Designing a minibinder against a Lachnospiraceae rhodanese-like domain

The site on this rhodanese-like domain-containing protein from Lachnospiraceae posed a mixed chemical problem: aromatic side chains and exposed backbone lay among acidic and basic residues. A binder had to cover the nonpolar surface while accommodating charges of both signs. All structures were modeled, and every effect on binding is a prediction drawn from them.

Target sequence: MSFSIISIRQLASWQAREGTILIDLREREEYQEEHIKGAVNIPYERWEREKEEWRHQFAYLIFYCDRGNQSMYAAREMNRLGYHAASIAGGFESYRIWKKKGKKEYDGQRNI

Starting binder, 64 residues: RRAARKLFARLFALYIRRLQSGRAEESDVDSLFNVFQAAYGDDATREEFERESERLLRELRRQQ

The two are predicted to dock like this:
Amino acid sequence: MSFSIISIRQLASWQAREGTILIDLREREEYQEEHIKGAVNIPYERWEREKEEWRHQFAYLIFYCDRGNQSMYAAREMNRLGYHAASIAGGFESYRIWKKKGKKEYDGQRNI
Amino acid sequence: RRAARKLFARLFALYIRRLQSGRAEESDVDSLFNVFQAAYGDDATREEFERESERLLRELRRQQ
């Protein structure tokens, strides 16, 4: 279970690992409005159609959605198939909260 | 960063394959640009993104 879920605070460490893809499962409009830096937008329905193609390309698959429900399901499914996958606990909402707290400016450094 | 640059290159190659098979979507370019900025800086421009994309495309064509 702990491999299937990570906190937003752990995300930077995972993104620094080679072969990690961060997948935003929300709709395109939500992604365009605001998204996590480095995320690739593959809405959940598209992910369901294309997951065979994507899962083989990367060593680590990190998912998020709005609140974590769909992304947890996606991550657990990939884990059952033998892939290294995790969901961000609390989804984009946890990122939004964490970002407000992190306005003490990690900008300009590689995650000070 | 090095990891993010490798991610961008891999995503670009995948995008080209998807484009060639008619499975690319307009939002794929948005994702590529976001990853490009993560790899090359928040102030990286659309013009710089296009230039690097052209370079990668030429490289992929040589490998075919």
């Amino acid at each position: 279970m702990s491999f299937s879920i990570i906190s937003i605070r752990q995300l930077a460490s995972w993104q620094a690992r080679e072969g990690t893809i961060l997948i935003d499962l929300r709709e395109r409009e939500e992604y365009q409005e605001e998204h996590i830096k480095g995320a690739v937008n593959i809405p959940y329905e598209r992910w369901e159609r294309e997951k065979e193609e994507w899962r083989h390309q990367f060593a680590y698959l990190i998912f998020y959605c709005d609140r974590g429900n769909q992304s947890m399901y996606a991550a657990r499914e990939m884990n059952r198939l033998g892939y290294h996958a995790a969901s961000i606990a609390g989804g984009f909402e946890s990122y939004r909260i964490w970002k407000k707290k992190g306005k003490k400016e990690y900008d300009g450094q590689r995650n000070i | 960063r090095r990891a993010a640059r490798k991610l961008f290159a891999r995503l670009f190659a995948l995008y080209i394959r998807r484009l060639q098979s008619g499975r690319a979507e307009e939002s794929d370019v948005d994702s590529l640009f976001n990853v490009f900025q993560a790899a090359y800086g928040d102030d990286a421009t659309r013009e710089e993104f296009e230039r690097e994309s052209e370079r990668l495309l030429r490289e992929l064509r040589r490998q075919q």

The binder's first helix lay against target E18, W54, Q57 and F58. The following loop faced target R46, R49 and E53, and the second helix ran from target R28 to the stretch between H35 and N41. Each candidate was made from the working design, the best so far, and compared with it.

Variant E25P/D42A behaved in the model as a compromised binder. Binder P25 still touched target R46 but lacked the glutamate's salt bridges to R46 and R49, while A42 gave up the bridge to target K37. Losing these pairs probably outweighed relief from repulsion with target E50.

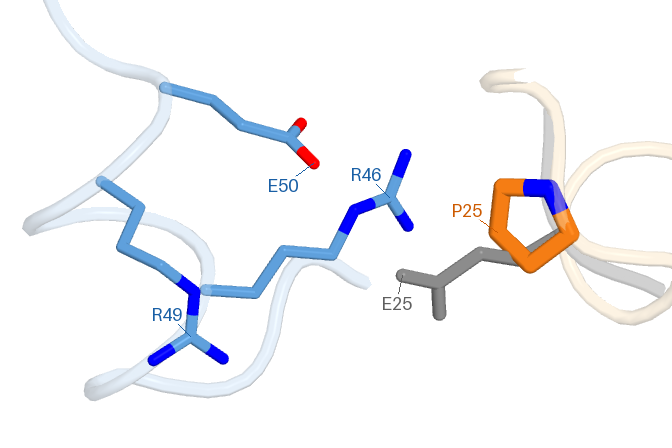
E25P beside target R46, R49 and E50, with the old side chain gray, the new one orange and target residues blue. These views use one predicted model apiece and draw its polar contacts as dashes; only those that persist from model to model count as bonds in the text.

E26P with A38F probably left the binder holding the target more tightly. Binder P26 surrendered a salt bridge to target R28, but F38 reached beyond the alanine's contact with target K37 to Q15 and G38. A broad ring can cover the backbone exposed at a glycine, a plausible though unisolated source of the gain. Both mutations entered the working design.

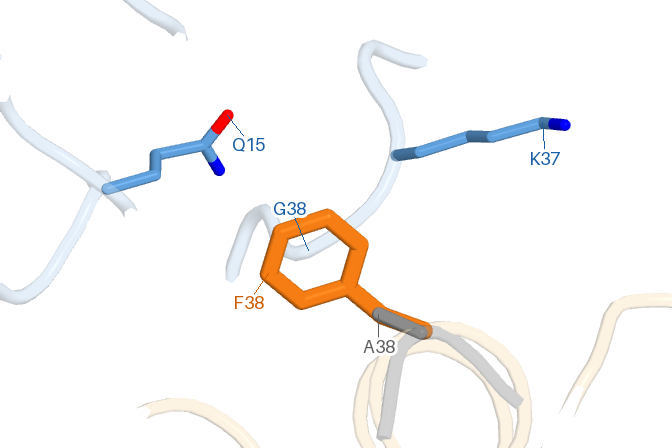
A38F with target Q15, K37 and G38.

Relative to the working design, A3V/L14F made the predicted interaction weaker. Binder V3 touched target A16 instead of E18. F14 kept target W54 and Q57 but traded F58 for E53, arguably a poorer neighbor for a nonpolar ring.

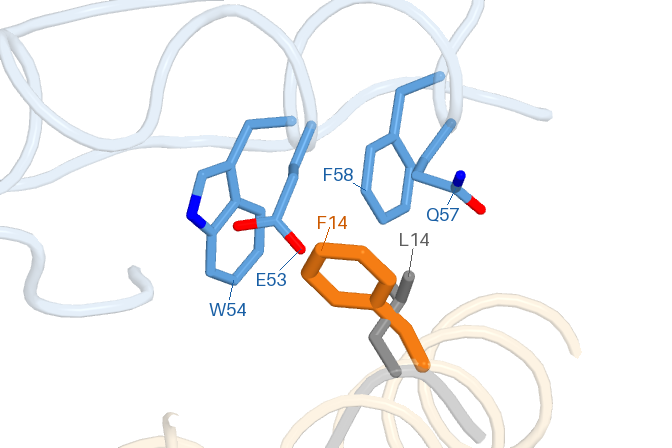
L14F with target E53, W54, Q57 and F58.

The A3L/F38L variant was set against the working design, and its computed binding was far inferior. Binder L3 added target A16, but K6 no longer rested against target E18. L38 retained only target K37, suggesting that leucine could not span the surface the ring had covered.

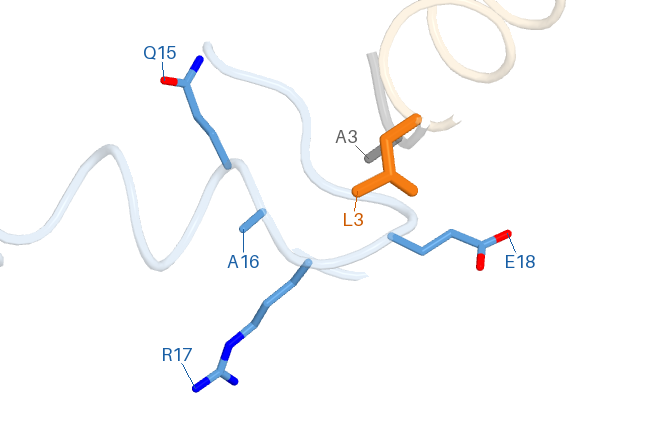
A3L with target Q15, A16, R17 and E18.

The A3V/L14F/L32A mutant was expected to bind less avidly than the working design. Binder F14 again exchanged target F58 for E53, and new contacts from V3 to target A16 and from Y15 to target W54 apparently did not compensate. Binder position 32 had no lasting target contact as leucine or alanine.

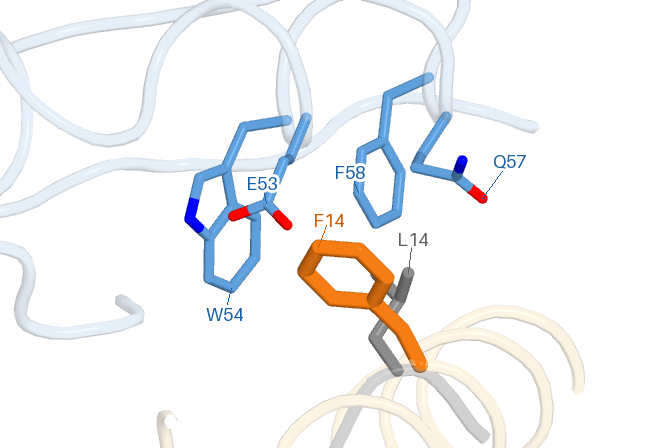
L14F with target E53, W54, Q57 and F58.

Variant R10A/E25F/S27G was modeled as a severely compromised binder. Binder A10 lost the arginine's hydrogen bond to the target Q57 backbone, F25 could not form salt bridges with target R46 and R49, and G27 dropped a hydrogen bond to R46. Polar contacts vanished at each position, so none could be singled out.

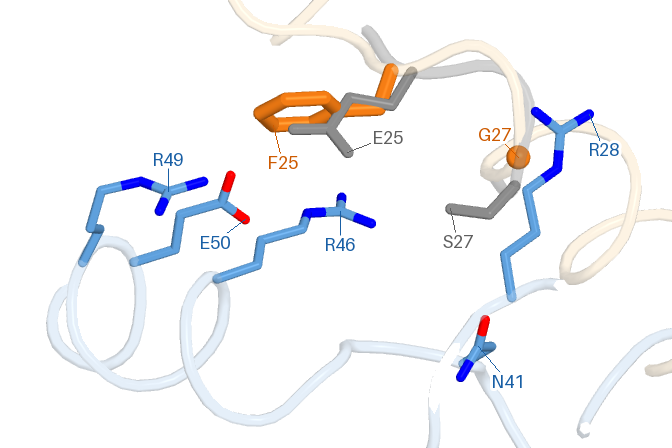
E25F and S27G with target R28, N41, R46, R49 and E50.

K6P, E25I and V35L together probably left the binder gripping much less tightly. Binder P6 lost the salt bridge to target E18 and put a proline inside a helix, where it may have been disruptive. I25 forfeited the bridges to target R46 and R49, and L35 only grazed target G38. Binder R23 gained polar contacts with target R46 and E50, evidently too little to compensate.

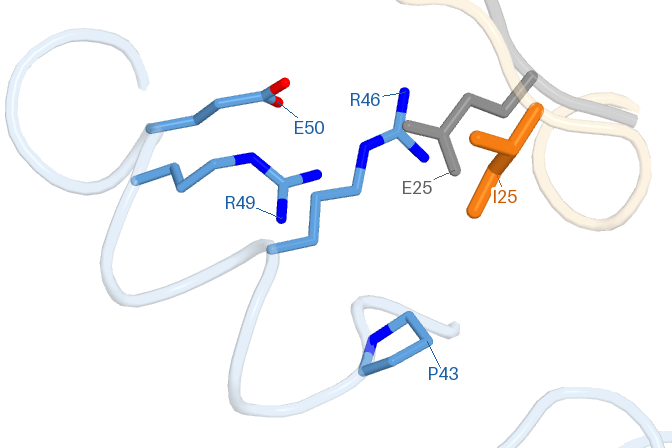
E25I with target P43, R46, R49 and E50.

A3T/S27D made the modeled interaction weaker than the working design's. Binder T3 gained a hydrogen bond to the target A16 backbone. D27 exchanged a hydrogen bond to target R46 for a salt bridge to R28, while binder D30 lost its own bridge to R28. The new acid may simply have displaced an existing partner.

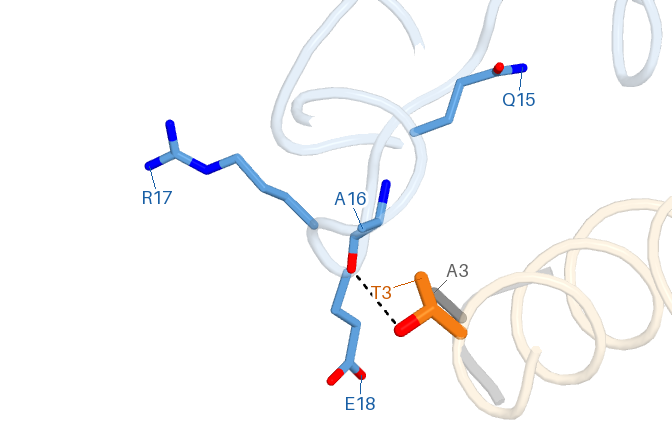
A3T with target Q15, A16, R17 and E18.

For the A3T/L7N/F38I variant, predicted binding was far inferior. Binder T3 stayed against target E18, N7 left target F58 for a hydrogen bond to the G19 backbone, and I38 no longer reached target Q15. Binder L14 also slipped off F58, so thinner nonpolar coverage on both helices was a likely cause.

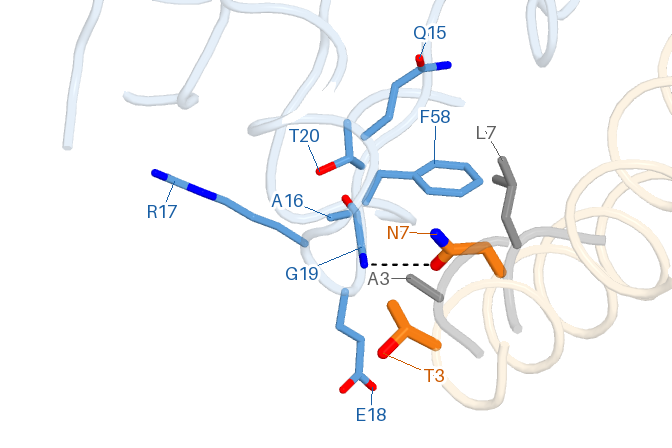
L7N and A3T with target Q15 through T20 and F58.

The A4R/L7N mutant was expected to bind about as well as the working design. Binder R4 only brushed target Q15. N7 gave up target F58 but hydrogen-bonded to the backbone of R17, G19 and T20, while binder L11 took up contact with F58. These gains may have balanced the loss of the leucine.

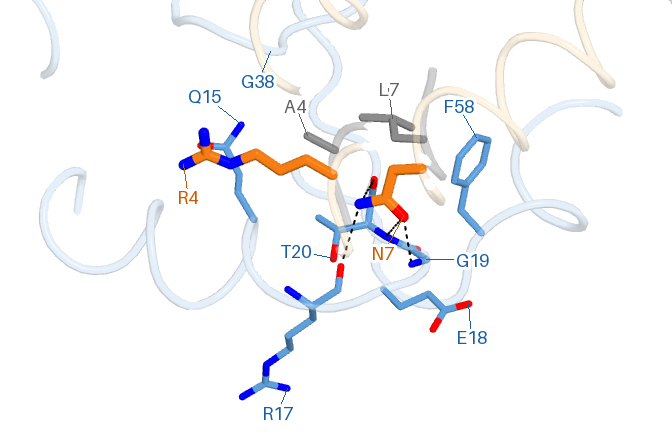
L7N and A4R with target Q15, R17 through T20, G38 and F58.

Variant K6V/N34E behaved computationally as roughly the working design's equal. Binder V6 touched target E18 without the lysine's salt bridge. E34 kept the hydrogen bond to target H35, lost the one to Y31, and bonded to the backbone of G38 instead of A39. Both positions seemed to allow some latitude.

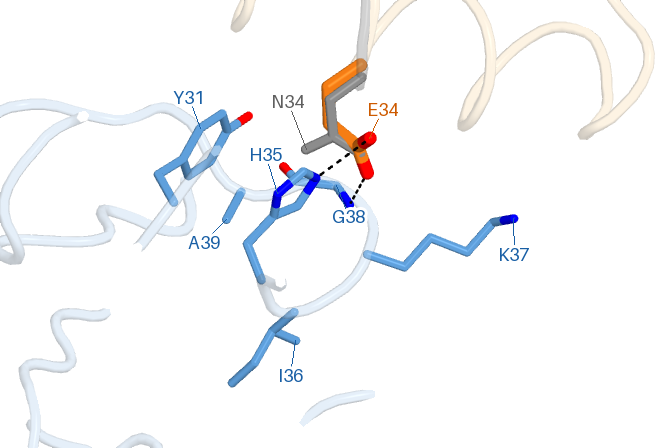
N34E with target Y31 and H35 through A39.

A4R, K6R and D42A together probably tightened binding. Binder R4 made no persistent target contact, R6 preserved the lysine's packing and salt bridge with target E18, and A42 lost the bridge to target K37. These contacts did not explain the gain. All three mutations were carried into the working design.

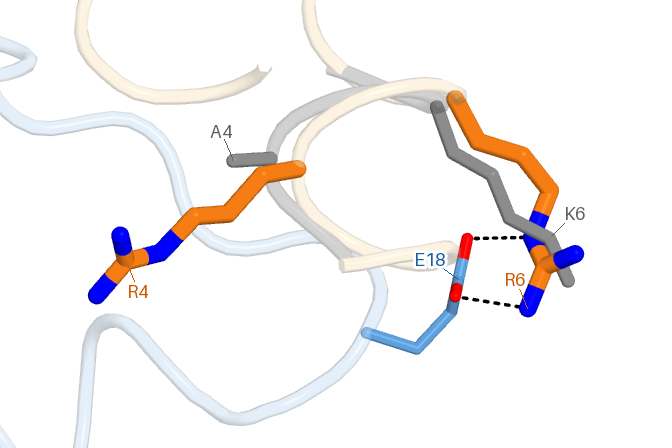
K6R and A4R with target E18.

Relative to this updated design, A3V/L7N/L14F made the predicted interaction neither clearly stronger nor weaker. Binder V3 added target R17. N7 and F14 both left target F58, the former for hydrogen bonds to the R17 and G19 backbone and the latter for E53. Polar gains, including a bond from binder R17 to target Q57, may have offset the lost packing.

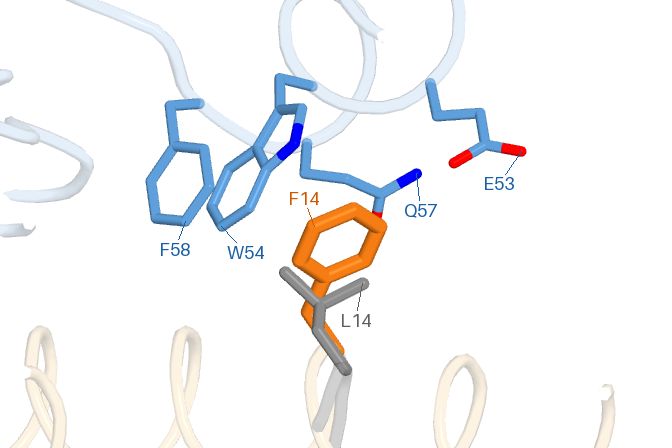
L14F with target E53, W54, Q57 and F58.

When the A3V/Y15K/L57E variant was set against the working design, its computed binding was inferior. Binder V3 only skimmed target Q15 through E18, and positions 15 and 57 had no stable target contact before or after. Binder E25 lost its bridge to target R49. Charging two hydrophobic helix positions might have disturbed the binder's own fold.

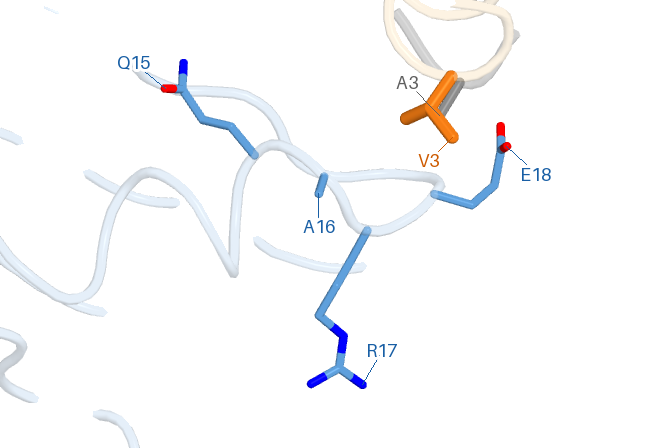
A3V with target Q15, A16, R17 and E18.

The A3V/L14F mutant, rebuilt on the updated design, was expected to bind about as avidly as that design did. Binder V3 made only glancing contacts, and F14 once more swapped target F58 for E53. The same pair had cost predicted binding earlier, so its effect may have depended on the background, but it helped in neither.

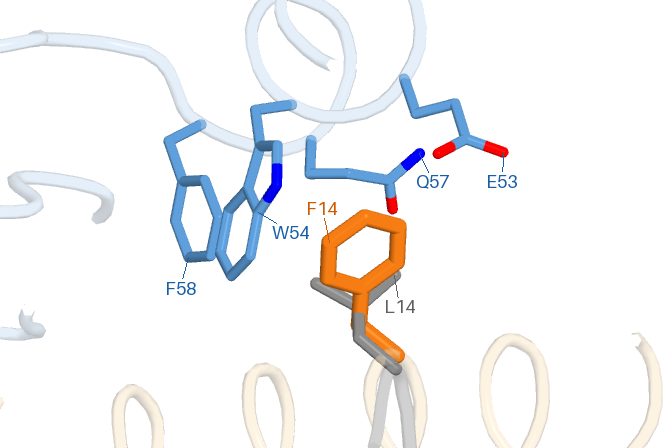
L14F with target E53, W54, Q57 and F58.

Variant I16V/R51A was modeled as essentially equivalent to the working design. Neither binder position, in the first and third helices respectively, engaged the target steadily before or after, consistent with the neutral result.

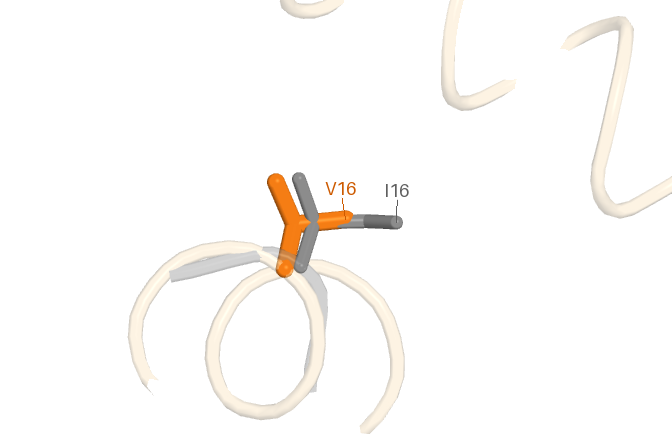
I16V, with no target residue close enough to be drawn.

A3L, E25A and V35A probably left the binder attached far less tightly. Binder L3 kept contact with target E18, but R6 no longer rested against it. A25 lost the salt bridge to target R49, and A35 appeared too short to reach target G38. Any of these losses could have contributed.

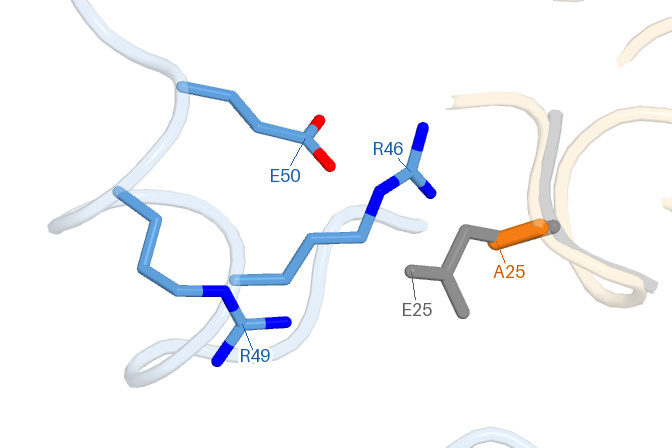
E25A with target R46, R49 and E50.

A3S/S31I/F38M made the predicted interaction much weaker. The complex could not be modeled reliably, so the new contacts were unknown. Previously, binder A3 had touched target E18, F38 had covered target Q15, K37 and G38, and S31 had sat against target V40 while hydrogen-bonding to the N41 backbone. Isoleucine's side chain could not supply that bond.

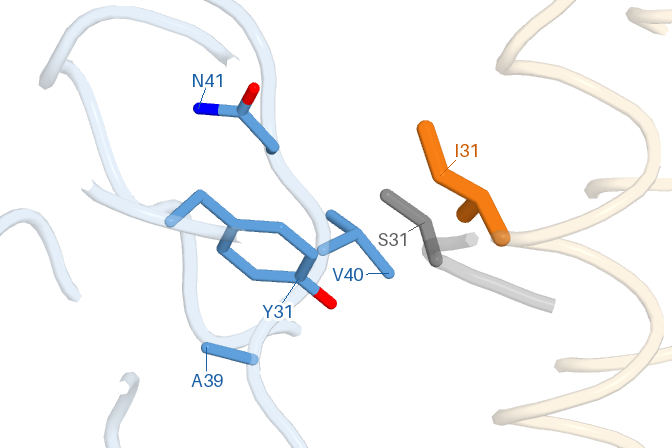
S31I with target Y31, A39, V40 and N41.

The R6K/D30E/S31A variant showed far inferior computed binding. Binder K6 preserved the pairing with target E18. E30, despite keeping its charge, lost the salt bridge to target R28 and the hydrogen bond to Q32. A31 lost the bond to the target N41 backbone and scarcely met V40. This part of the second helix seemed to need short polar groups, precisely placed.

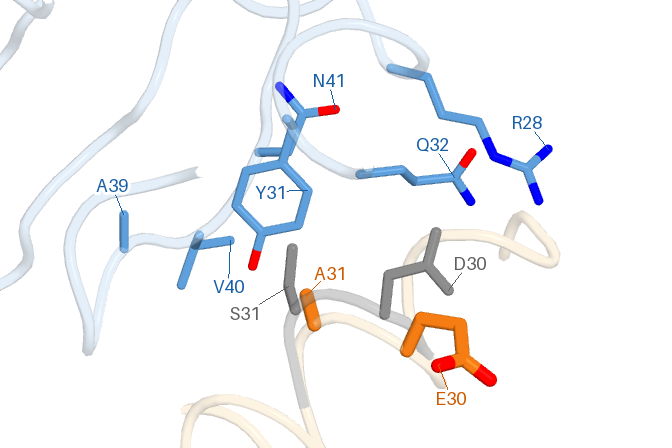
S31A and D30E with target R28, Y31, Q32, A39, V40 and N41.

The best design overall carried A4R, K6R, E26P, A38F and D42A. It was predicted to bind better than the starting design, with a confidently modeled interface.

Final sequence: RRARRRLFARLFALYIRRLQSGRAEPSDVDSLFNVFQFAYGADATREEFERESERLLRELRRQQ

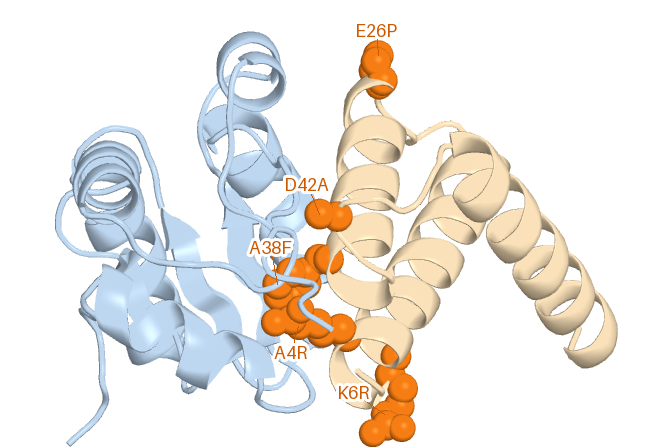
The final complex, with the target pale blue, the binder pale orange and side chains that differ from the start shown as orange spheres.

Because mutations always came in groups, the preferences of single positions remained inferences. On the first helix, the predictions favored binder L7, L11 and L14 over the patch formed by target V40, W54 and F58, with R10 against target Q57 and F58, a small residue at position 3, and a basic one at position 6 facing target E18. Asparagine at 7 and valine at 6 were tolerated in some combinations, while phenylalanine at 14 showed no advantage.

In the loop and second helix, the predictions favored acidic binder E25, D28 and D30 facing target R49, R46 and R28 respectively, and a small hydroxyl at 31 for the target N41 backbone. They also favored a hydrogen-bonding side chain at 34 beside target H35, valine at 35 against target G38, and phenylalanine at 38 across target Q15, K37 and G38. Every candidate that replaced binder E25, S27, D30, S31, V35 or F38 had weaker predicted binding. The changes to avoid were chiefly removing the acid at 25, the hydroxyl at 31 or the ring at 38, and crowding the existing acid at target R28 with another.